Designing an antibody against the Trp operon repressor

The target is the Trp operon repressor from Oceanospirillales, possibly a single domain of it. The site is mostly helical, with short loop segments, and mixes positively charged side chains with small polar and hydrophobic ones.

Target sequence: MLGLIQSQSDKKSLHRVMDVLLTPEEQEAVASRLAIMRALLNGEASQREIASRFGGSIAKVTRCSNYLKRSDEQNKQVLEANI

The binder is an antibody Fv, numbered sequentially along each chain.

Starting design: VH: EVQLVESGGGLIQPGGSLRLSCAASGLTNFSDFWSWVRQAPGKGLEWVSVITEDGDADYADSVKGRFTISRDNSKNTLYLQMNSLRAEDTAVYYCARLGVDIVSWGQGTLVTVSS VL: DIQMTQSPSSLSASVGDRVTITCQASQDVSDDLNWYQQKPGKAPKLLIYDASTLQTGVPSRFSGSGSGTDFTFTISSLQPEDIATYYCQQDHGSRWTFGQGTRLEIK

Predicted complex (target, then binder):
């Protein structure tokens, strides 16, 4: 998996790999989780507001918050990157 | 293992007030949210209120304006202040907490609102 | 608020049977749908969250499926200890609602 992803040189070919690896529902779930974690790192919205905005649940926001509290700084920097 | 113990239930007249507490032990995670869920005798589960780690809260329409959820993170304790109680508020009140990977429930405290 | 409708309201089955309970949401809740078990005189217990994810420590005979508005809960082989009332619950956003419950009995 990592080798396949790492071998992609542009956004279109990476998108094609994601379409092979993930169902549309899984891609939506990953996108939602990314949005929630970025909103938590930003710190401007309440957790309840984040749940409402990104079509998630407070449970999902809480799980993301716990993940971020255990994540090292390098992983947090990945979440803040524009792609 | 996380354990939740509710207290503060009892018999109260309509229009009265009660404060419920839910004390947690065995906590090992950083983030959580808490909820109150009630069950009238012989009836189904009804969500009452939720409070997030950052203290933001929401309420069922049936209790909004009368009930206030709060939490004291230093004591690992959840509260429900219940004012202007009505007969239809008679129920077992459960606290529930989601932490890392596990939802924990207390065994409930009975609130009876009767003349 | 989002209304949750469970079907059937009660169900009688034999040990070893496959049991199916359905839940319909009044609007799209994505996969924000949980299944709870409540045994007589006990607090509710989470079995399944996010429609299909089995809670740690829950036996594999329990399963869930669905997304959007239509959800299914299944016990693949009913055991005597599965006598309980089962609730679906949506947690989409910050306001929860429970289904009416399905009471499961052994024949």
């Amino acid at each position: 998996m990592l080798g396949l992803i790492q071998s992609q040189s542009d956004k279109k070919s990476l998108h094609r790999v994601m379409d092979v690896l993930l169902t549309p529902e899984e891609q939506e779930a990953v996108a939602s989780r990314l949005a929630i974690m970025r909103a938590l790192l930003n710190g401007e919205a309440s957790q309840r507001e984040i749940a409402s905005r990104f079509g998630g649940s407070i449970a999902k926001v809480t799980r993301c918050s716990n993940y971020l509290k255990r994540s090292d700084e390098q992983n947090k920097q990945v979440l803040e990157a524009n792609i | 293992e996380v354990q939740l113990v509710e207290s503060g239930g009892g018999l109260i007249q309509p229009g009265g007030s009660l404060r419920l507490s839910c004390a947690a032990s065995g906590l090992t995670n950083f983030s959580d949210f808490w909820s109150w869920v009630r069950q009238a005798p012989g009836k189904g589960l009804e969500w009452v209120s939720v409070i997030t780690e950052d203290g933001d809260a929401d309420y069922a329409d049936s209790v909004k304006g009368r009930f206030t959820i709060s939490r004291d993170n230093s004591k690992n304790t959840l509260y429900l202040q219940m004012n202007s109680l009505r007969a239809e508020d008679t129920a077992v009140y459960y606290c529930a907490r989601l932490g890392v990977d596990i939802v924990s429930w207390g065994q409930g405290t009975l609130v009876t609102v009767s003349s | 608020d989002i209304q949750m409708t469970q079907s059937p309201s009660s169900l009688s089955a034999s040990v070893g049977d496959r049991v199916t309970i359905t839940c319909q949401a009044s609007q799209d809740v994505s996969d924000d749908l949980n299944w709870y078990q409540q045994k007589p005189g006990k607090a509710p217990k989470l079995l399944i969250y996010d429609a299909s994810t089995l809670q740690t420590g829950v036996p594999s005979r329990f399963s869930g499926s669905g997304s959007g508005t239509d959800f299914t809960f299944t016990i693949s082989s009913l055991q005597p200890e599965d006598i309980a009332t089962y609730y679906c619950q949506q947690d989409h956003g910050s306001r929860w609602t429970f289904g009416q419950g399905t009471r499961l009995e052994i024949k």

All structures here are computer models, and every effect on binding is predicted from them, not measured. Each candidate is built on the best design so far and compared with it.

Heavy-chain T52, in CDR-H2, rests against target Q47 and I58, while heavy-chain D54 touches Q47 and hydrogen-bonds to its backbone. Does T52I+D54E bring a gain, a loss or no change? A large predicted loss. No reliable pose emerges. Both side chains grow, which may crowd Q47, though neither can be blamed alone.

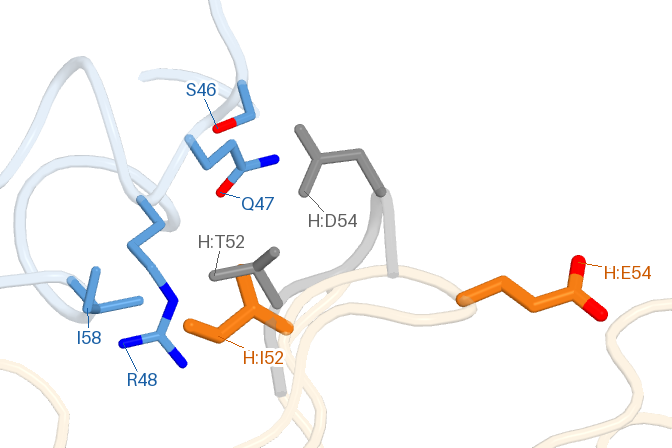
Heavy-chain T52I+D54E near target Q47 and I58, with old side chains gray, new ones orange and target residues blue. Each close-up shows one of several predicted models, with close polar atoms joined by dashes; the discussion ignores those that don't recur across predictions.

Heavy-chain F33, in CDR-H1, lies against target I58, A59 and T62. Heavy-chain E53 hydrogen-bonds to target Q47 and forms a salt bridge with K69. Is predicted binding worse or better with F33N+E53D? Worse. The pose is uncertain, but the shorter acid may fall short of its partners, or asparagine may suit the largely nonpolar patch poorly.

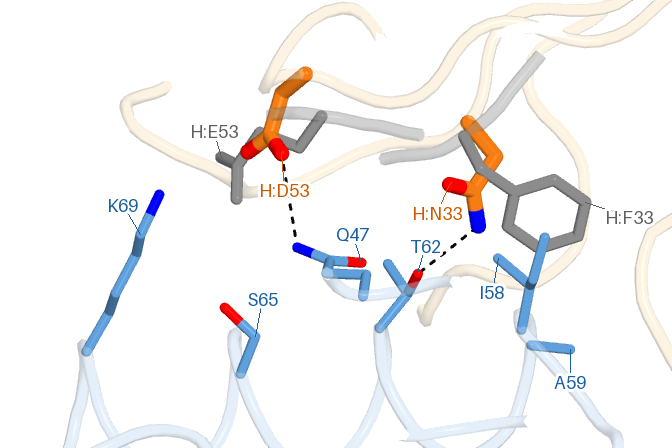
Heavy-chain F33N+E53D near target Q47, I58, T62 and K69.

Light-chain D91, in CDR-L3, touches target S57. Does D91L compromise binding? Yes, the prediction is weaker. The model gives no dependable pose; a branched, greasy side chain may fit badly beside this polar loop residue.

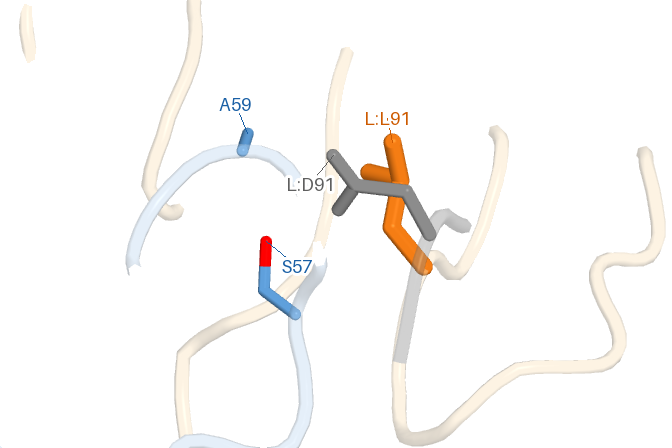
Light-chain D91L near target S57 and A59.

Heavy-chain F33 and L98 (CDR-H3) share target A59 and T62. Light-chain D32, in CDR-L1, touches target G56 and pairs with K60, and light-chain G93 makes a backbone hydrogen bond with G56. Is heavy-chain F33W+L98R with light-chain D32G+G93A expected to bind worse? Yes, worse. With no trustworthy pose the cause is unclear, although losing an acid and adding arginine plausibly suits a positive surface poorly.

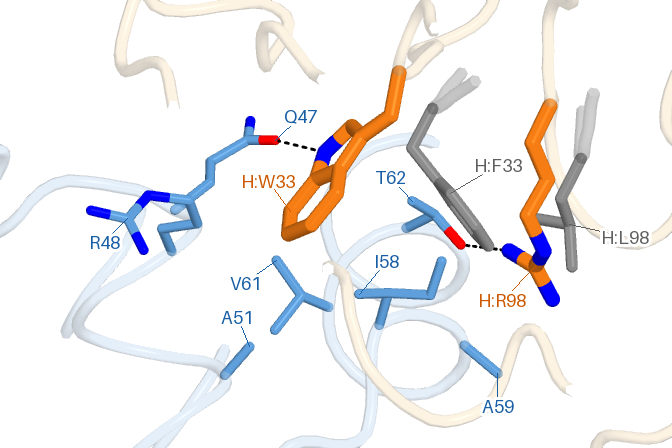
Heavy-chain F33W+L98R near target I58, A59 and T62.

How would light-chain D91P, at the position touching target S57, change engagement? It greatly weakens predicted engagement. No pose is dependable. Proline restricts the backbone and removes its amide hydrogen, which could distort CDR-L3.

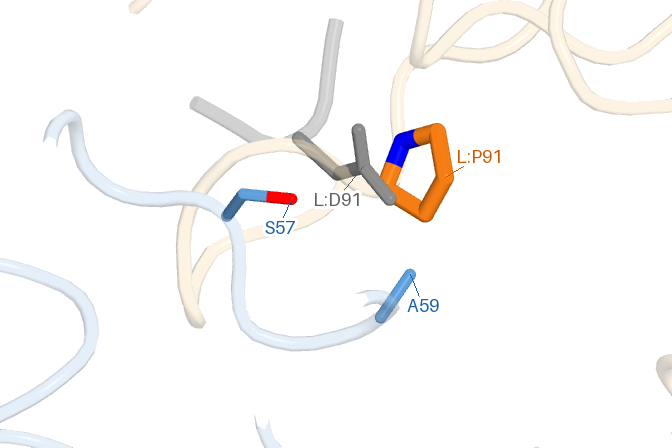
Light-chain D91P near target S57 and A59.

Light-chain G93 bonds backbone to backbone with target G56. Is G93E a gain, a loss or no change? A predicted loss. The pose is unresolved, but such a close approach may leave no room for a side chain.

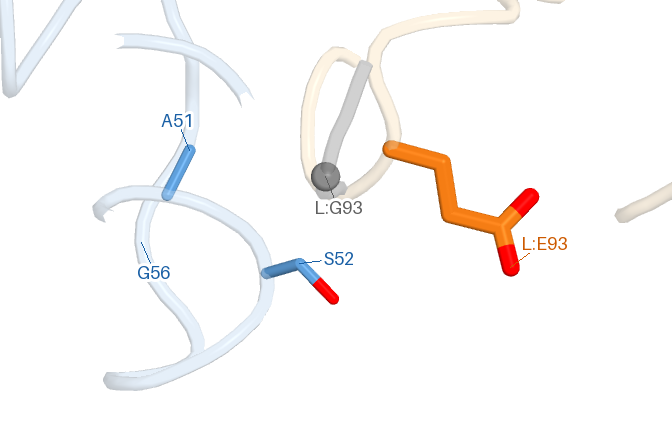
Light-chain G93E near target A51, S52 and G56.

Heavy-chain D58 forms a salt bridge with target R48, and light-chain D91 touches target S57. Is binding worse or better with heavy-chain D58T plus light-chain D91G? Neither; the prediction is about the same, and the pair is not kept. T58 only grazes R48, and G91 brushes target G56, S57 and I58. Unless the effects cancel, neither acid is essential, and light-chain position 91 seems to tolerate shrinking better than leucine or proline.

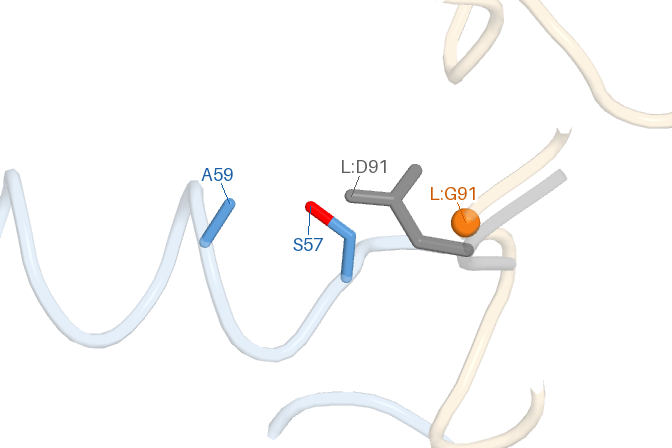
Light-chain D91G near target S57 and A59.

Heavy-chain D54 and D58 engage target Q47 and R48 respectively. Light-chain G93 bonds to target G56, and light-chain S94 touches R48 and I58. Does heavy-chain D54F+D58G with light-chain G93A+S94W compromise binding? Yes, it is predicted to. F54 still touches Q47 but loses the hydrogen bond, G58 and A93 make no lasting contact, and W94 keeps serine's partners. Added bulk apparently fails to repay the lost polar bonds.

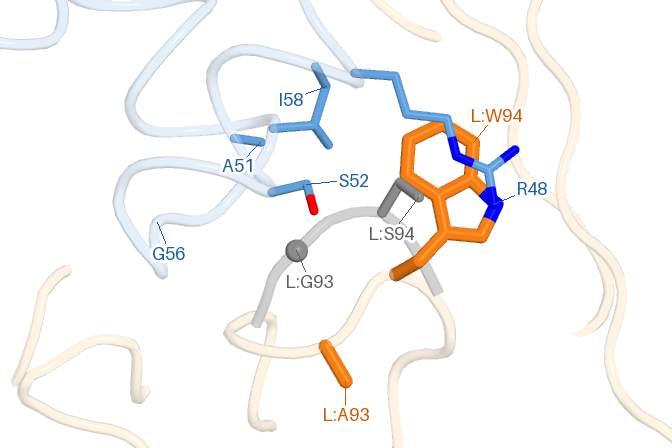
Light-chain S94W+G93A near target R48, G56 and I58.

Heavy-chain F33 covers target I58, A59 and T62. Is F33W alone expected to bind worse? Yes, worse. Tryptophan hydrogen-bonds to target Q47 and lies against R48 and I58, but leaves A59 and T62. Heavy-chain V50 and T52 lose their hold on I58, so the larger ring seems to displace useful neighbors.

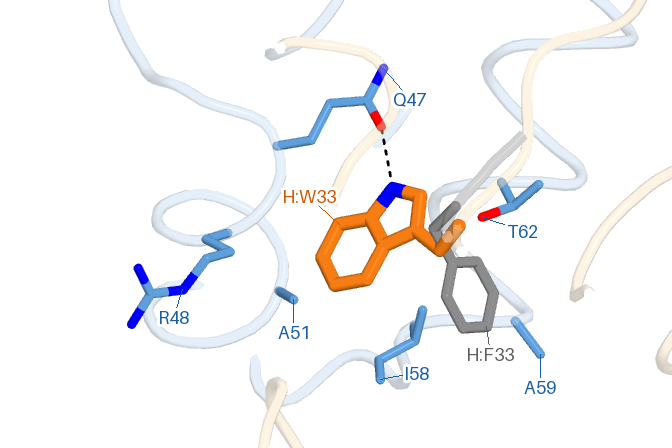
Heavy-chain F33W near target Q47, R48, I58 and T62.

Heavy-chain D32 only skims target T62. How would D32S change engagement? It leaves predicted engagement about unchanged and is not adopted. Serine is equally peripheral, which probably explains the tolerance, although heavy-chain E53 loses its bonds to target Q47 and K69.

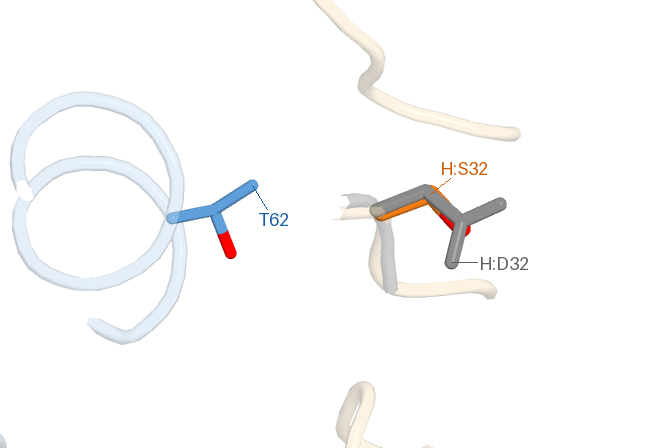
Heavy-chain D32S near target T62.

Light-chain D32 touches target G56 and forms a salt bridge with K60. Gain, loss or no change from D32N? A predicted gain, and this becomes the best design so far. Asparagine keeps a hydrogen bond to K60 and adds one to the backbone of target G55. Its amide can donate to a backbone carbonyl, which a charged aspartate cannot, and that likely outweighs the lost charge.

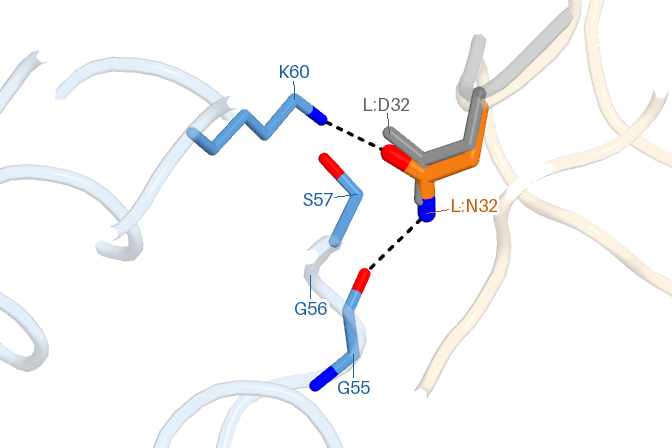
Light-chain D32N near target G55, G56 and K60.

Heavy-chain S31 hydrogen-bonds to target S65 and K69 and, through a backbone bond, to N66; heavy-chain F33 covers target I58, A59 and T62. Is predicted binding worse or better with S31V+F33Y? Neither, so the pair is dropped. Valine rests on S65 and retains the N66 bond, while tyrosine keeps phenylalanine's contacts. Heavy-chain N29 gains a bond to K69 as E53 loses its own, so the changes may balance.

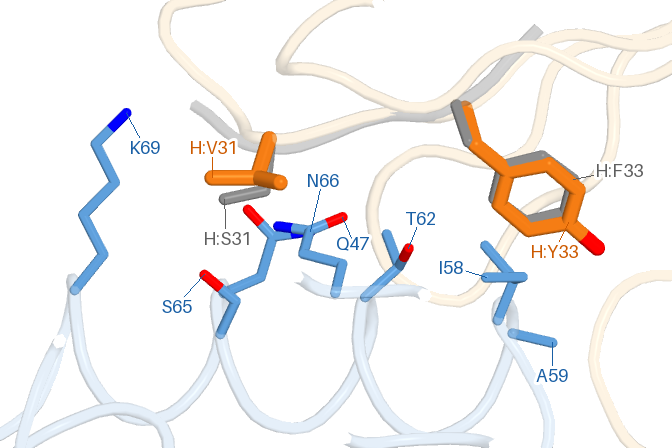
Heavy-chain S31V+F33Y near target I58, T62, S65 and N66.

Light-chain S94 now leans on target R48. Does S94N compromise binding? No, predicted binding is intact but no better, and serine stays. Asparagine makes the same contact, suggesting that either modest polar side chain serves.

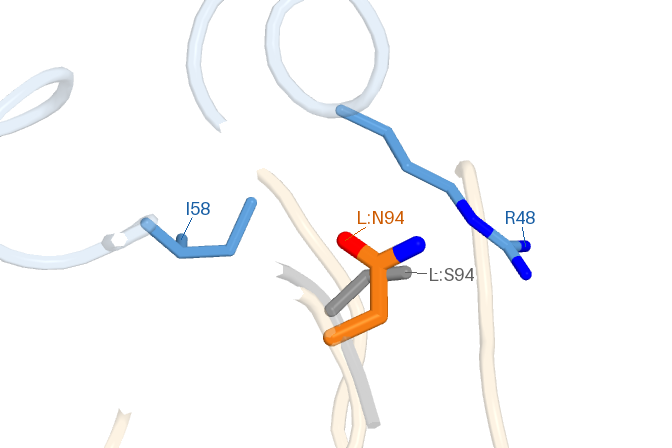
Light-chain S94N near target R48 and I58.

Heavy-chain L98 touches target T62. Light-chain S30 grazes target G55, D91 touches S57, and H92 lies against G55. Is heavy-chain L98F with light-chain S30P+D91V+H92F expected to bind worse? Yes, worse. F92 keeps its contact, but F98 and V91 barely reach their partners and P30 has no steady one. Valine's part would fit the earlier leucine result, though it is not isolated.

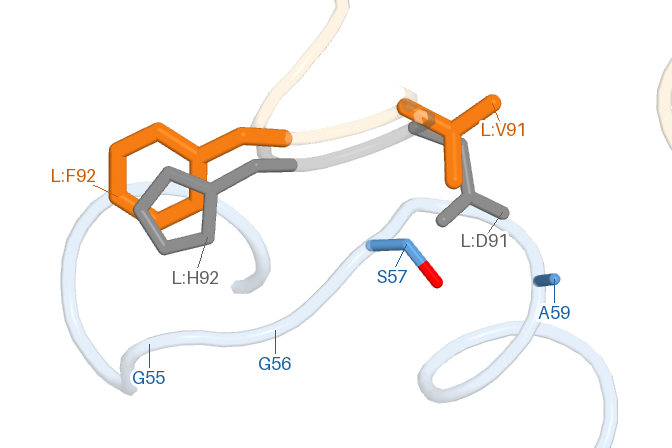
Light-chain D91V+H92F near target G55 and S57.

Heavy-chain S31 bonds to target S65, N66 and K69, while heavy-chain D32 skims T62. How would S31P+D32S change engagement? It strengthens predicted engagement, and both substitutions are carried forward. Proline nestles against N66 and K69 while keeping the backbone bond, S32 stays marginal, and heavy-chain E53 picks up a hydrogen bond to S65. Since D32S alone made little difference earlier, proline is the likelier contributor, perhaps by stiffening CDR-H1.

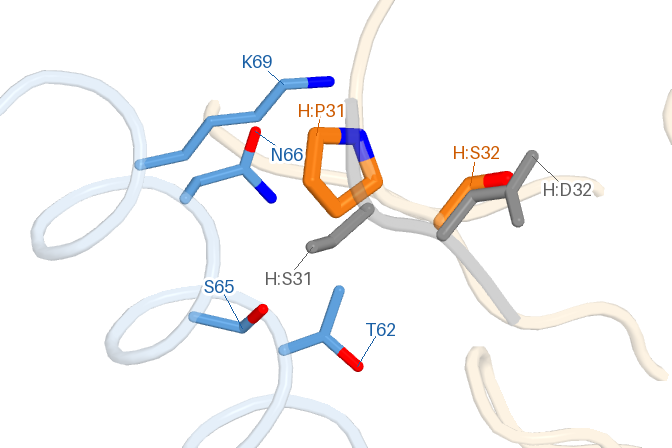
Heavy-chain S31P+D32S near target T62, S65, N66 and K69.

Heavy-chain F30 now grazes target N66 and R70, F33 covers I58, A59 and T62, and V100 touches N66; light-chain W96 has no steady target contact. Is heavy-chain F30G+F33A+V100L with light-chain W96Q a gain, a loss or no change? A predicted gain, and all four are kept. A33 touches only T62, G30 and L100 are marginal, and Q96 stays clear. Heavy-chain V50 now meets target I58, and light-chain N32 bonds to the backbone of G56, although light-chain D50 loses its salt bridge to R63. Removing large rings may let the antibody settle closer, but no single substitution can be credited.

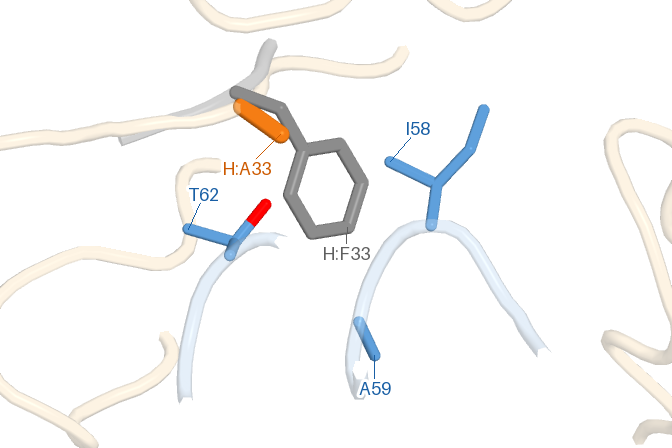
Heavy-chain F33A near target I58, A59 and T62.

Heavy-chain D56 forms a salt bridge with target R48. Is predicted binding worse or better with D56E? Neither, and aspartate stays. Glutamate hydrogen-bonds to target S46 and still touches R48, but the salt bridges from heavy-chain positions 56 and 58 disappear, apparently an even trade.

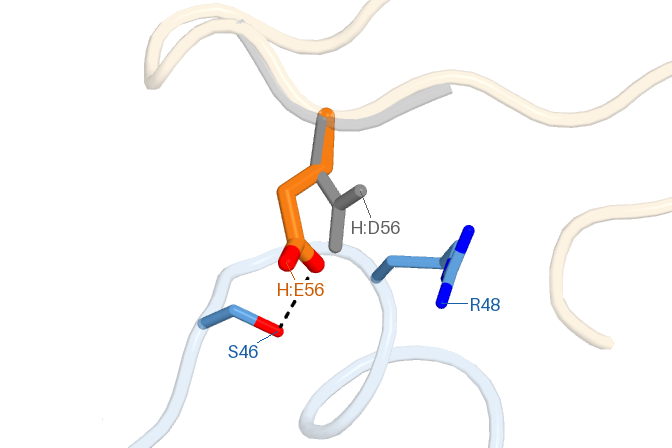
Heavy-chain D56E near target S46 and R48.

Heavy-chain G30 barely reaches target N66. Does G30S compromise binding? No, the prediction holds about level, and glycine is retained. Serine makes the same faint contact, so the choice between them probably matters little.

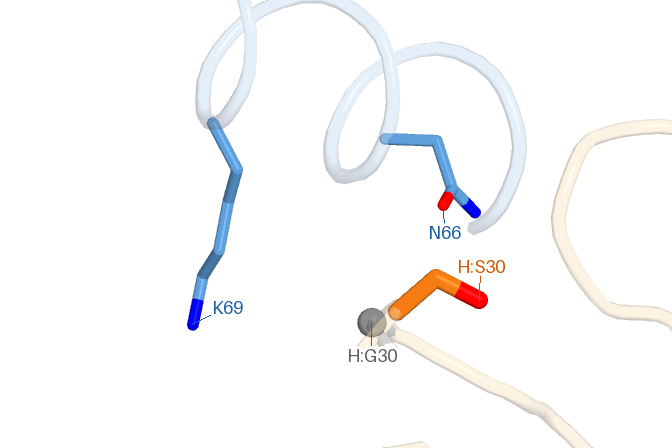
Heavy-chain G30S near target N66 and K69.

The best design overall carries heavy-chain F30G+S31P+D32S+F33A+V100L and light-chain D32N+W96Q. It is predicted to bind far better than the start, with a confidently modelled interface.

Final design: VH: EVQLVESGGGLIQPGGSLRLSCAASGLTNGPSAWSWVRQAPGKGLEWVSVITEDGDADYADSVKGRFTISRDNSKNTLYLQMNSLRAEDTAVYYCARLGLDIVSWGQGTLVTVSS VL: DIQMTQSPSSLSASVGDRVTITCQASQDVSDNLNWYQQKPGKAPKLLIYDASTLQTGVPSRFSGSGSGTDFTFTISSLQPEDIATYYCQQDHGSRQTFGQGTRLEIK

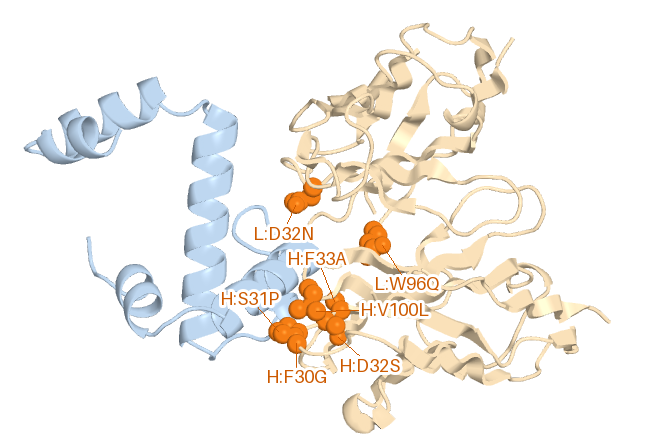
The final complex, with the target pale blue, the binder pale orange and side chains that differ from the start as orange spheres.

The predictions favor a close, largely polar fit. Target Q47 and R48 are held by CDR-H2, with compact T52 and acidic E53, D54, D56 and D58, though not every salt bridge appears essential. Target I58, A59, T62 and R63 take modest packing from heavy-chain V50, T52, A33 and L98, and the helical face at target S65, N66 and K69 suits heavy-chain P31. At the target's G55 and G56 loop, the models favor backbone hydrogen bonds from an amide at light-chain position 32 and glycine at 93, with light-chain D31 supplying a negative charge for target K60.

The predictions argue against tryptophan at heavy-chain position 33, leucine or proline at light-chain 91, glutamate at light-chain 93, and enlarging heavy-chain 52 and 54 together. Across this site, they tend to reward room for the backbones to meet over extra bulk.